The target was a blue (type 1) copper domain-containing protein from Pseudomonadota.

Target sequence: MLFFIFHNFAKKTMKKVILFVVSLMLATSLAYAKKPHGPKAIEVKVSVGTQDGKMQFIPNNLTFKRGNYYKLVITNPSSVDHYFTSDALATHVFTRKVEVMDSKGETIAEIHGSIHDMELKPGVSVAWYFFPMTKGKNLKLYCHKKGHEAHGMVGTIDIVGSLK

Starting minibinder sequence: DYDLRMGIDLVRLLLKVMGKYDDETKDYVKNIAKFAAAFIGSDEKVRELNEKLQKGKTVKELEKDLKEILAYGESKA

Co-folded model of the target and the binder:
């Protein structure tokens, strides 16, 4: 069994709940950085639903290495609403942020906090930036739109120590 | 600054989980610390602190170096 290992370093997100609001004014870096960049994340893509209307996650298994920095891009290419729901993923990672993108790819919102449940309208994408902190196997992913889980709209998430 | 706060919180989280340190844990803690340092700043001081952390070989060294990065991040607040 072969894993693909990406030695890519990217931005981190932290648990927002536990305090220590610290303000730093690096006005010079803000002025220069009209740049969108920070540390690079490893991009992983998943669809909720399909363009031809199947109630599926594609792929229906996601694997992350604990300690890497990921950008999980979740897109709804279908014509109906779908959920990306995983309490287990949300509790196993440190979230940096979630960016919401419209059907033209424009960022229209940025969320700072842990996200357990997302509903995506047709054509919408989100980018979830996180660091897996806790290993887990066969973590649940599902769509809770009425009838969709019953029709097999489920997946699994693994957080491993080594991508072998 | 959200990135600074996030970087500080991430270092604090690493310090809380340090008790189960083995070779696998060492690598993932160093990787996360590298990104936490980048969120705290891009100045020479933070780069020096991170370089020292990356050379650490023991749990004690790594914990000490994380505390130094934390103290520096807090001082920028």
């Amino acid at each position: 069994m072969l894993f693909f290992i990406f030695h890519n370093f990217a931005k981190k997100t932290m648990k927002k709940v536990i305090l220590f609001v610290v303000s730093l004014m690096l006005a010079t870096s803000l002025a220069y950085a009209k740049k969108p960049h920070g540390p690079k994340a490893i991009e992983v893509k998943v669809s909720v639903g399909t363009q031809d209307g199947k109630m599926q996650f594609i792929p229906n298994n996601l694997t992350f290495k604990r300690g890497n920095y990921y950008k999980l891009v979740i897109t709804n290419p279908s014509s109906v609403d779908h959920y990306f729901t995983s309490d287990a993923l949300a509790t196993h990672v440190f979230t940096r942020k979630v960016e919401v993108m419209d059907s033209k790819g424009e960022t229209i919102a940025e969320i700072h906090g842990s996200i357990h449940d997302m509903e995506l309208k047709p054509g919408v994408s989100v980018a979830w930036y996180f660091f897996p902190m806790t290993k887990g196997k066969n973590l649940k992913l599902y769509c809770h739109k009425k009838g969709h889980e019953a029709h097999g709209m489920v997946g699994t998430i693994d957080i491993v120590g080594s991508l072998k | 600054d959200y990135d600074l706060r996030m970087g500080i919180d991430l270092v604090r989280l690493l310090l809380k989980v340090m008790g189960k340190y083995d070779d696998e844990t060492k690598d993932y803690v160093k990787n996360i610390a590298k990104f936490a340092a980048a969120f705290i700043g891009s100045d020479e001081k933070v780069r020096e602190l991170n370089e020292k952390l990356q050379k650490g070989k023991t749990v004690k060294e790594l914990e000490k170096d994380l505390k130094e990065i934390l103290a520096y991040g807090e001082s920028k607040a």

All structures and binding effects described here were predicted by computation, and none was measured.

## Round 1: M6->F

Predicted affinity rose with M6->F, in the binder's first helix. The methionine had rested against target F94 and R96. Phenylalanine kept those contacts and also reached T95 and F131, and the binder shifted on the target. A rigid ring probably filled this partly aromatic patch better than a flexible chain did. This design replaced the starting one as the reference.

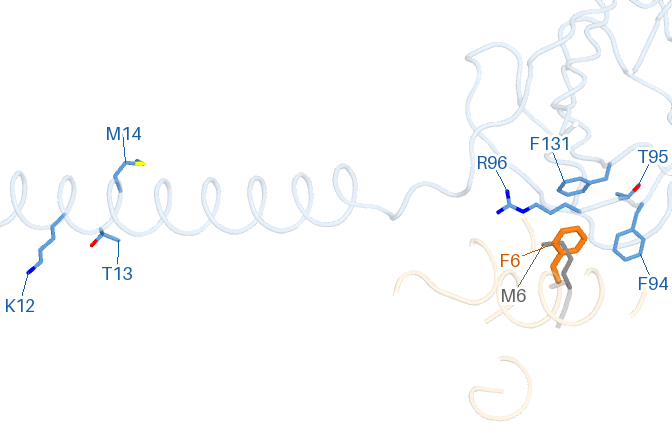
M6->F beside target F94, T95, R96 and F131, with the old side chain in gray, the new one in orange and target residues in blue. Dashes in these pictures mark polar contacts in a single prediction; the text counts only contacts that most of the models share.

## Round 2: I32->Y

In the second helix, I32->Y brought a predicted gain. Isoleucine had touched target G67, F131 and M133. Tyrosine extended this footprint to N68 and P132 and formed hydrogen bonds to the backbone of G67, N68 and P132. Nearby, binder N31 traded its hydrogen bond to the target G67 backbone for simple packing.

Tyrosine seemed to suit a site that offered both nonpolar surface for a ring and backbone groups for a hydroxyl. The design carrying F6 and Y32 became the reference.

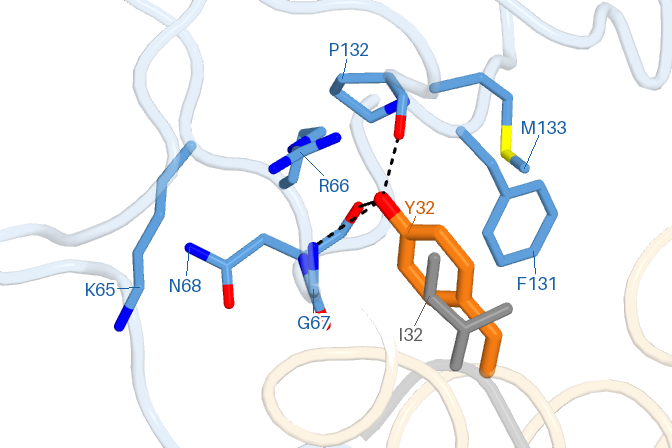
I32->Y among target G67, N68, F131, P132 and M133.

## Round 3: L13->H

L13->H, in the first helix, left predicted affinity about the same. Histidine lay against target F94 and M133, just as leucine had. The position apparently tolerated a more polar side chain, but the imidazole ring found no hydrogen-bonding partner on the target. The reference kept L13.

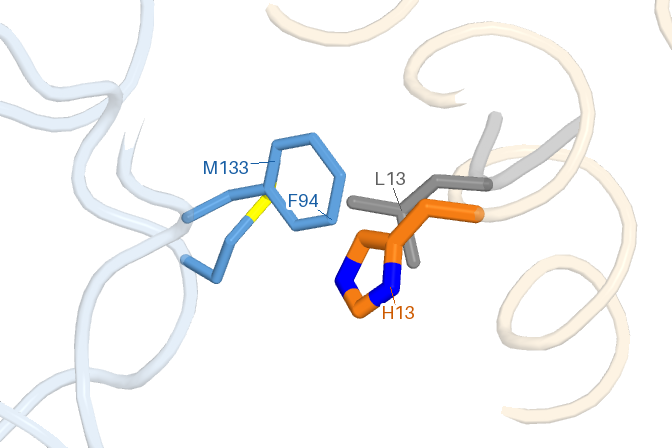
L13->H next to target F94 and M133.

## Round 4: E24->Y

With E24->Y in the second helix, the design was expected to be a weaker binder. In the reference, the glutamate formed salt bridges with target R66 and K135. Tyrosine gave these up and leaned on target G161 and S162 instead, which probably did not make up for the lost attraction between opposite charges. E24 was retained.

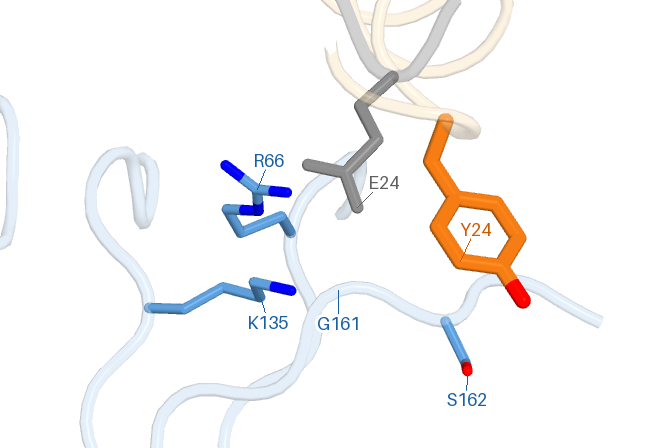
E24->Y with target R66, K135, G161 and S162.

## Round 5: F6->W

Predicted affinity fell sharply with F6->W in the first helix. Tryptophan kept the phenylalanine's contacts with target F94, T95, R96 and F131 and added a hydrogen bond to the T95 backbone, while binder E24 gained packing against target K135. These contacts did not explain the loss. The larger ring system may have been too bulky to sit comfortably here, and F6 stayed.

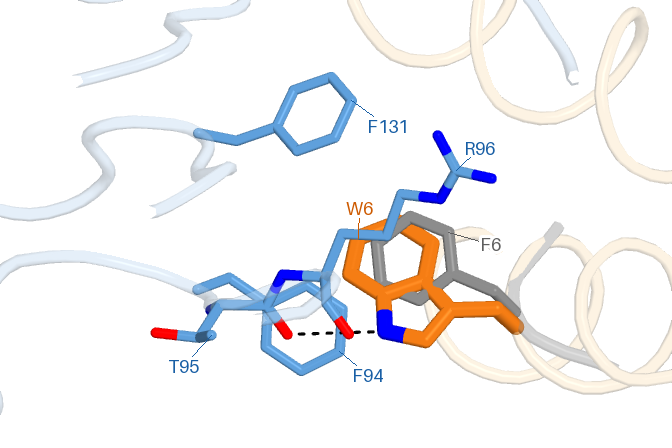
F6->W against target F94, T95, R96 and F131.

## Round 6: Y32->N

The second-helix substitution Y32->N caused a large predicted loss. Asparagine only grazed target G67, F131 and M133, the hydrogen bonds to the backbone of G67, N68 and P132 disappeared, and the binder changed its seating. Although an amide can form hydrogen bonds, this one was probably too short to reach the same partners or fill the space left by the ring. The reference was unchanged.

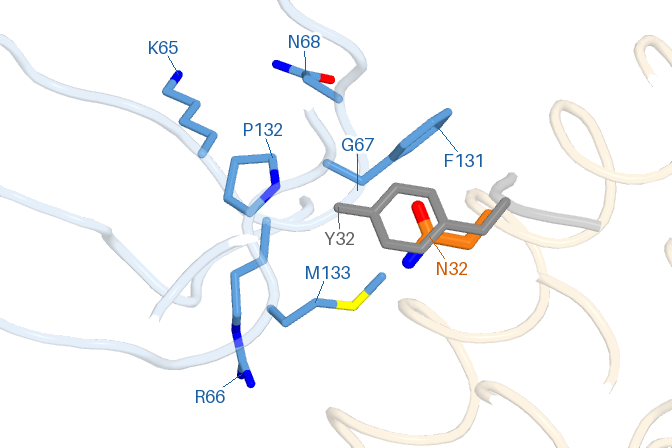
Y32->N near target G67, N68, F131, P132 and M133.

## Round 7: Y2->R

Y2->R, near the start of the first helix, lowered predicted affinity. Like tyrosine, arginine lay against target R96 and H112 and hydrogen-bonded to the R96 backbone, and it added a hydrogen bond to H112. However, it also placed a positive charge close to that of R96, and binder F6 lost contact with target T95. Repulsion and looser packing plausibly outweighed the new bond, so Y2 was kept.

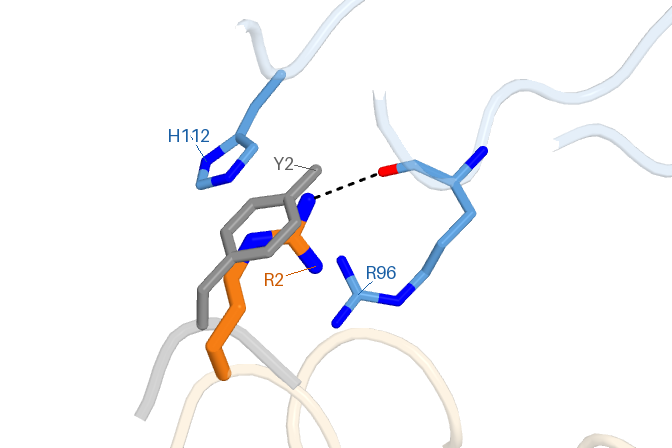
Y2->R alongside target R96 and H112.

## Round 8: F39->L

A predicted loss followed F39->L in the second helix. The binder's phenylalanine had spanned target P39, Y69, R96 and F131, whereas leucine made only a glancing contact with R96. Both side chains are hydrophobic, so the difference probably lay in the reach and broad face of the ring. The substitution was not carried forward.

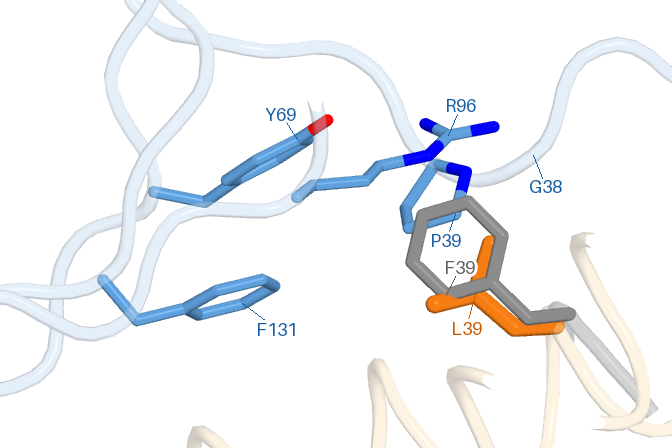
Binder F39->L with target P39, Y69, R96 and F131.

## Round 9: F35->L

F35->L, one turn earlier in the same helix, was expected to give a weaker binder. Phenylalanine had sat against target P39, Y69 and F131. Leucine still met P39 and F131 but no longer reached Y69, which suggested that contact with this aromatic residue contributed to the fit. F35 remained in the reference.

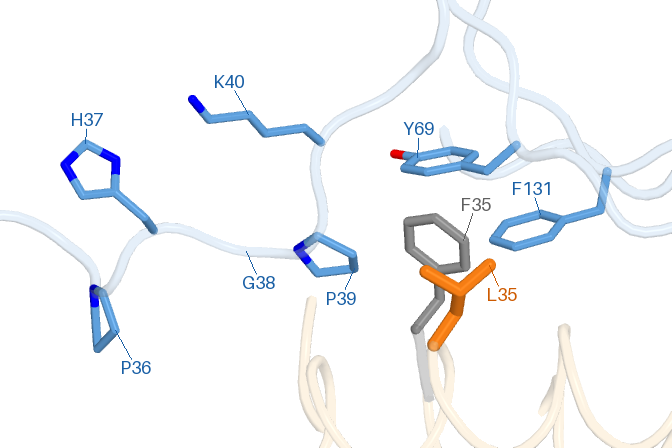
F35->L facing target P39, Y69 and F131.

## Round 10: F35->W

At the same position, F35->W produced a steep fall in predicted affinity. Tryptophan preserved the contacts with target P39, Y69 and F131 and spread onto G67 and N68, so lost packing could not account for the result. One possibility was that its bulk crowded the target loop where binder Y32 also bound. The reference stayed as it was.

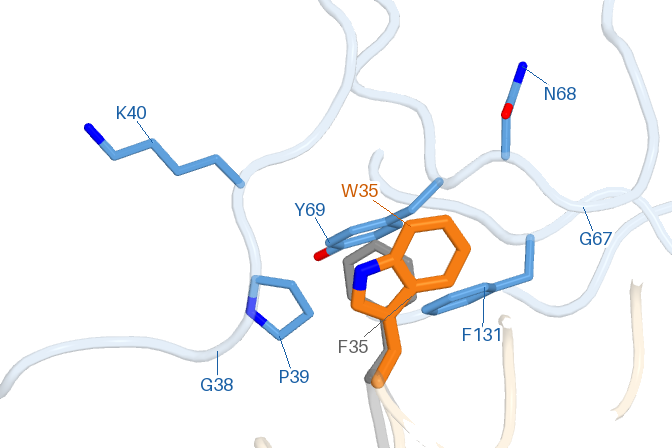
F35->W amid target P39, G67, N68, Y69 and F131.

## Round 11: F35->Y

Predicted affinity held roughly steady with F35->Y. Tyrosine met the same target residues as phenylalanine, namely P39, Y69 and F131, and its hydroxyl made no hydrogen bond to the target. The six-membered ring common to both side chains appeared to supply the useful contact. F35 was kept.

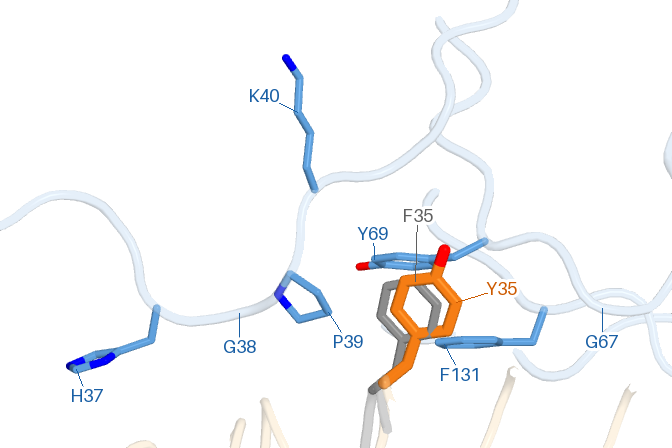
F35->Y beside target P39, Y69 and F131.

## Round 12: E24->D

E24->D, in the second helix, made no appreciable difference to predicted affinity. The shorter aspartate held on to the salt bridge with target R66 and lost the one with K135, while forming hydrogen bonds to the backbone and side chain of target S162. With the negative charge preserved, these changes may have roughly cancelled. The reference retained glutamate.

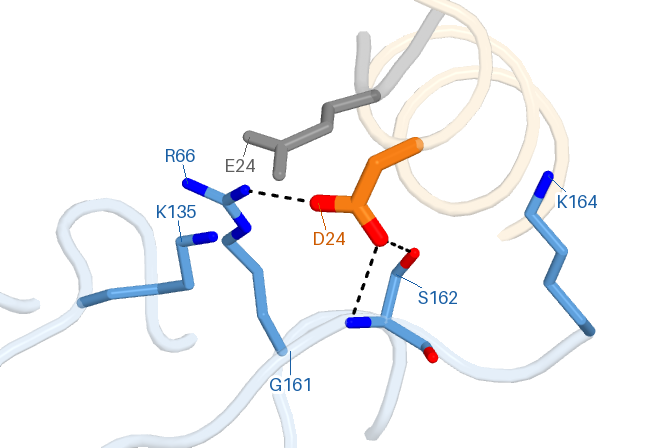
E24->D near target R66, K135 and S162.

## Round 13: Y32->L

The design with Y32->L was expected to be a much weaker binder. Leucine rested on target G67, F131 and M133, much as the starting isoleucine had, but it lacked the tyrosine's contacts with N68 and P132 and all of its hydrogen bonds to the target backbone. Hydrophobic character alone seemed insufficient at this second-helix position, and Y32 stayed.

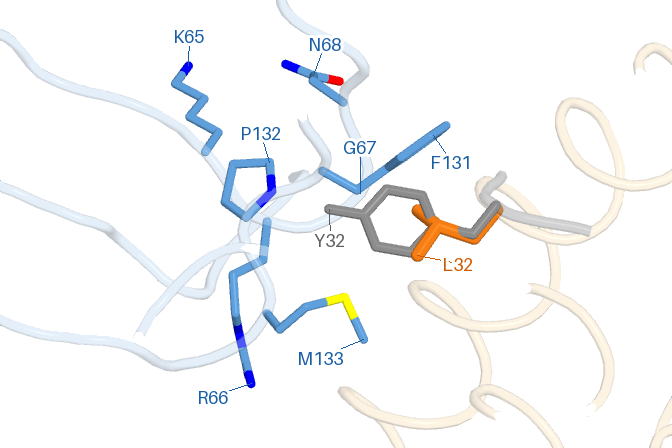
Y32->L with target G67, N68, F131, P132 and M133.

## Round 14: E24->K

The charge reversal E24->K led to a predicted loss. The salt bridges to target R66 and K135 were gone, and lysine found no lasting contact with the target. Together with the tyrosine and aspartate variants, this suggested that the position needed a negative charge to complement the basic residues opposite. The substitution was dropped.

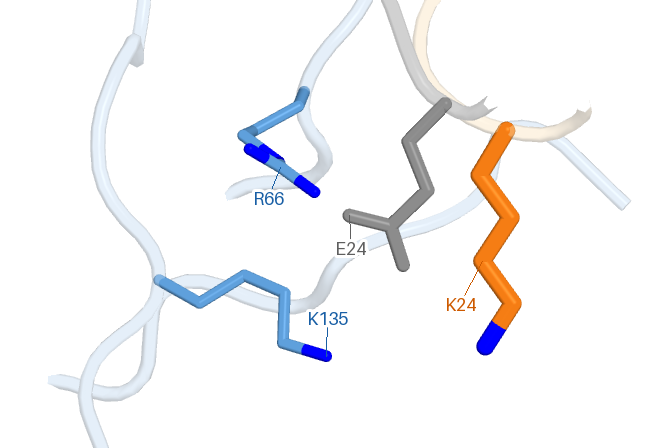
E24->K with target R66 and K135.

## Round 15: Y32->F

Predicted affinity fell when Y32->F removed the tyrosine's hydroxyl. The ring still covered target G67, N68, F131, P132 and M133 and also touched R66, but it could not form the hydrogen bonds to the backbone. The loss was smaller than with leucine or asparagine, which implied that the ring and the hydroxyl each contributed. Tyrosine remained in the reference.

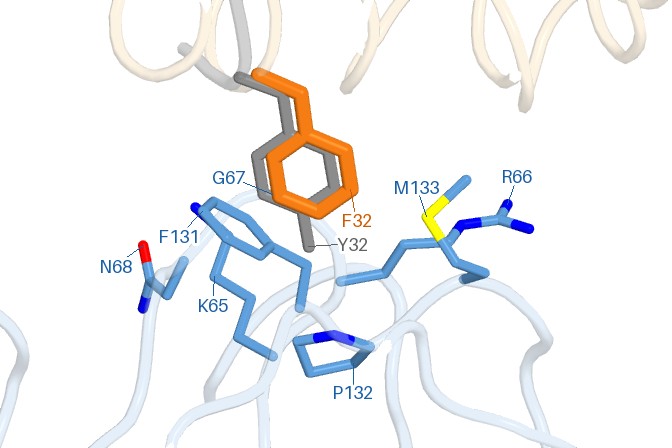
Y32->F among target R66, G67, N68, F131, P132 and M133.

## Round 16: Y28->R

Y28->R, in the second helix, resulted in a predicted loss. Tyrosine had lain against target R66. Arginine touched both R66 and G67 but brought its own positive charge close to R66, and binder E24 lost its salt bridge with target K135. Giving up the aromatic ring probably cost some favorable packing, and charge repulsion may have contributed as well. Y28 was retained.

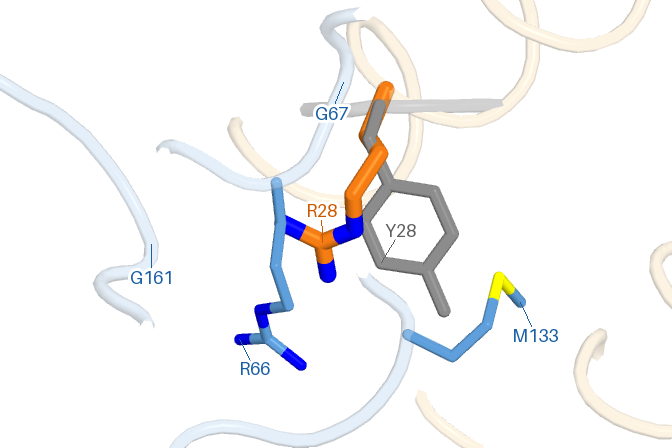
Y28->R next to target R66 and G67.

## Round 17: N31->Q

With N31->Q in the second helix, predicted affinity was essentially unchanged. Glutamine carries the same amide as asparagine on a longer chain, and it likewise contacted only target G67. The extra length seemed neither to find a new partner nor to get in the way. The reference kept N31.

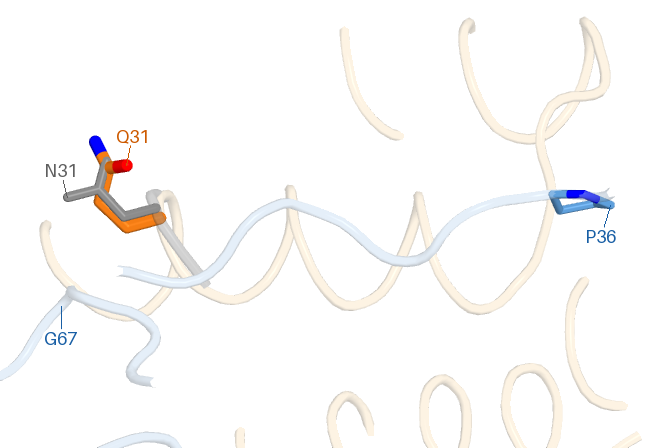
N31->Q near target P36 and G67.

## Round 18: Y28->A

Y28->A was expected to weaken binding. Where tyrosine had packed against target R66, alanine merely brushed R66 and G67. Because this substitution introduced no charge, it supported the idea that the tyrosine side chain was useful in itself, perhaps because aromatic rings pair well with arginine. It was not adopted.

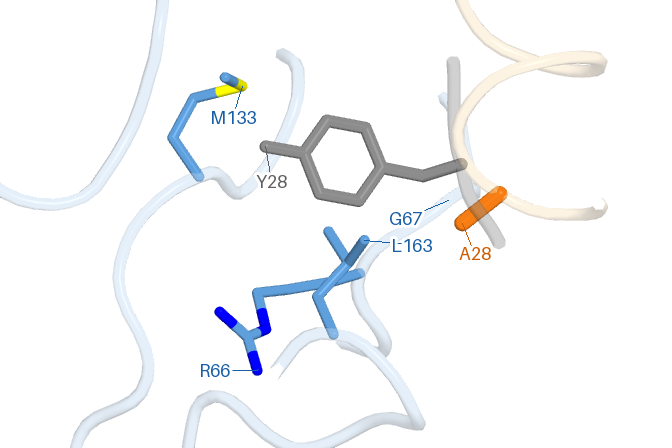
Y28->A with target R66 and G67.

## The final design and what the target favored

The best design overall was the reference established in round 2, carrying M6->F and I32->Y. It was expected to be a much stronger binder than the starting design, and its interface was predicted with confidence.

Final sequence: DYDLRFGIDLVRLLLKVMGKYDDETKDYVKNYAKFAAAFIGSDEKVRELNEKLQKGKTVKELEKDLKEILAYGESKA

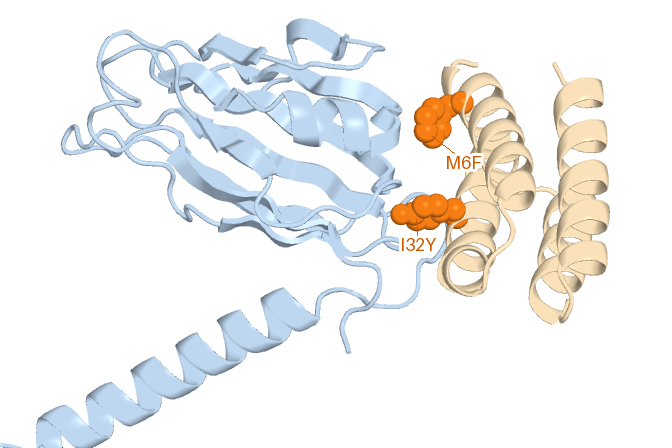
The final complex, with the target in pale blue, the binder in pale orange and the side chains from M6->F and I32->Y as orange spheres.

The predictions favored aromatic side chains of a particular size at the center of the interface. Binder position 32 did best with tyrosine, whose ring met target F131 and M133 and whose hydroxyl reached the backbone of the neighboring loops. Position 6 favored phenylalanine against target F94, T95, R96 and F131. Over target P39, Y69 and F131, binder position 35 accepted phenylalanine or tyrosine, and binder position 39 favored phenylalanine over leucine.

Around that center, the predictions favored side chains compatible with the target's positive charges: glutamate or aspartate at binder position 24 and tyrosine at 28, both facing target R66, and tyrosine at 2 beside target R96. Binder positions 13 and 31 tolerated histidine and glutamine respectively, with no predicted gain.

The changes to avoid, by these predictions, were tryptophan at binder position 6 or 35, smaller nonaromatic side chains at 28, 32, 35 or 39, removal of the hydroxyl at 32 or the negative charge at 24, and positive charges near target R66 or R96.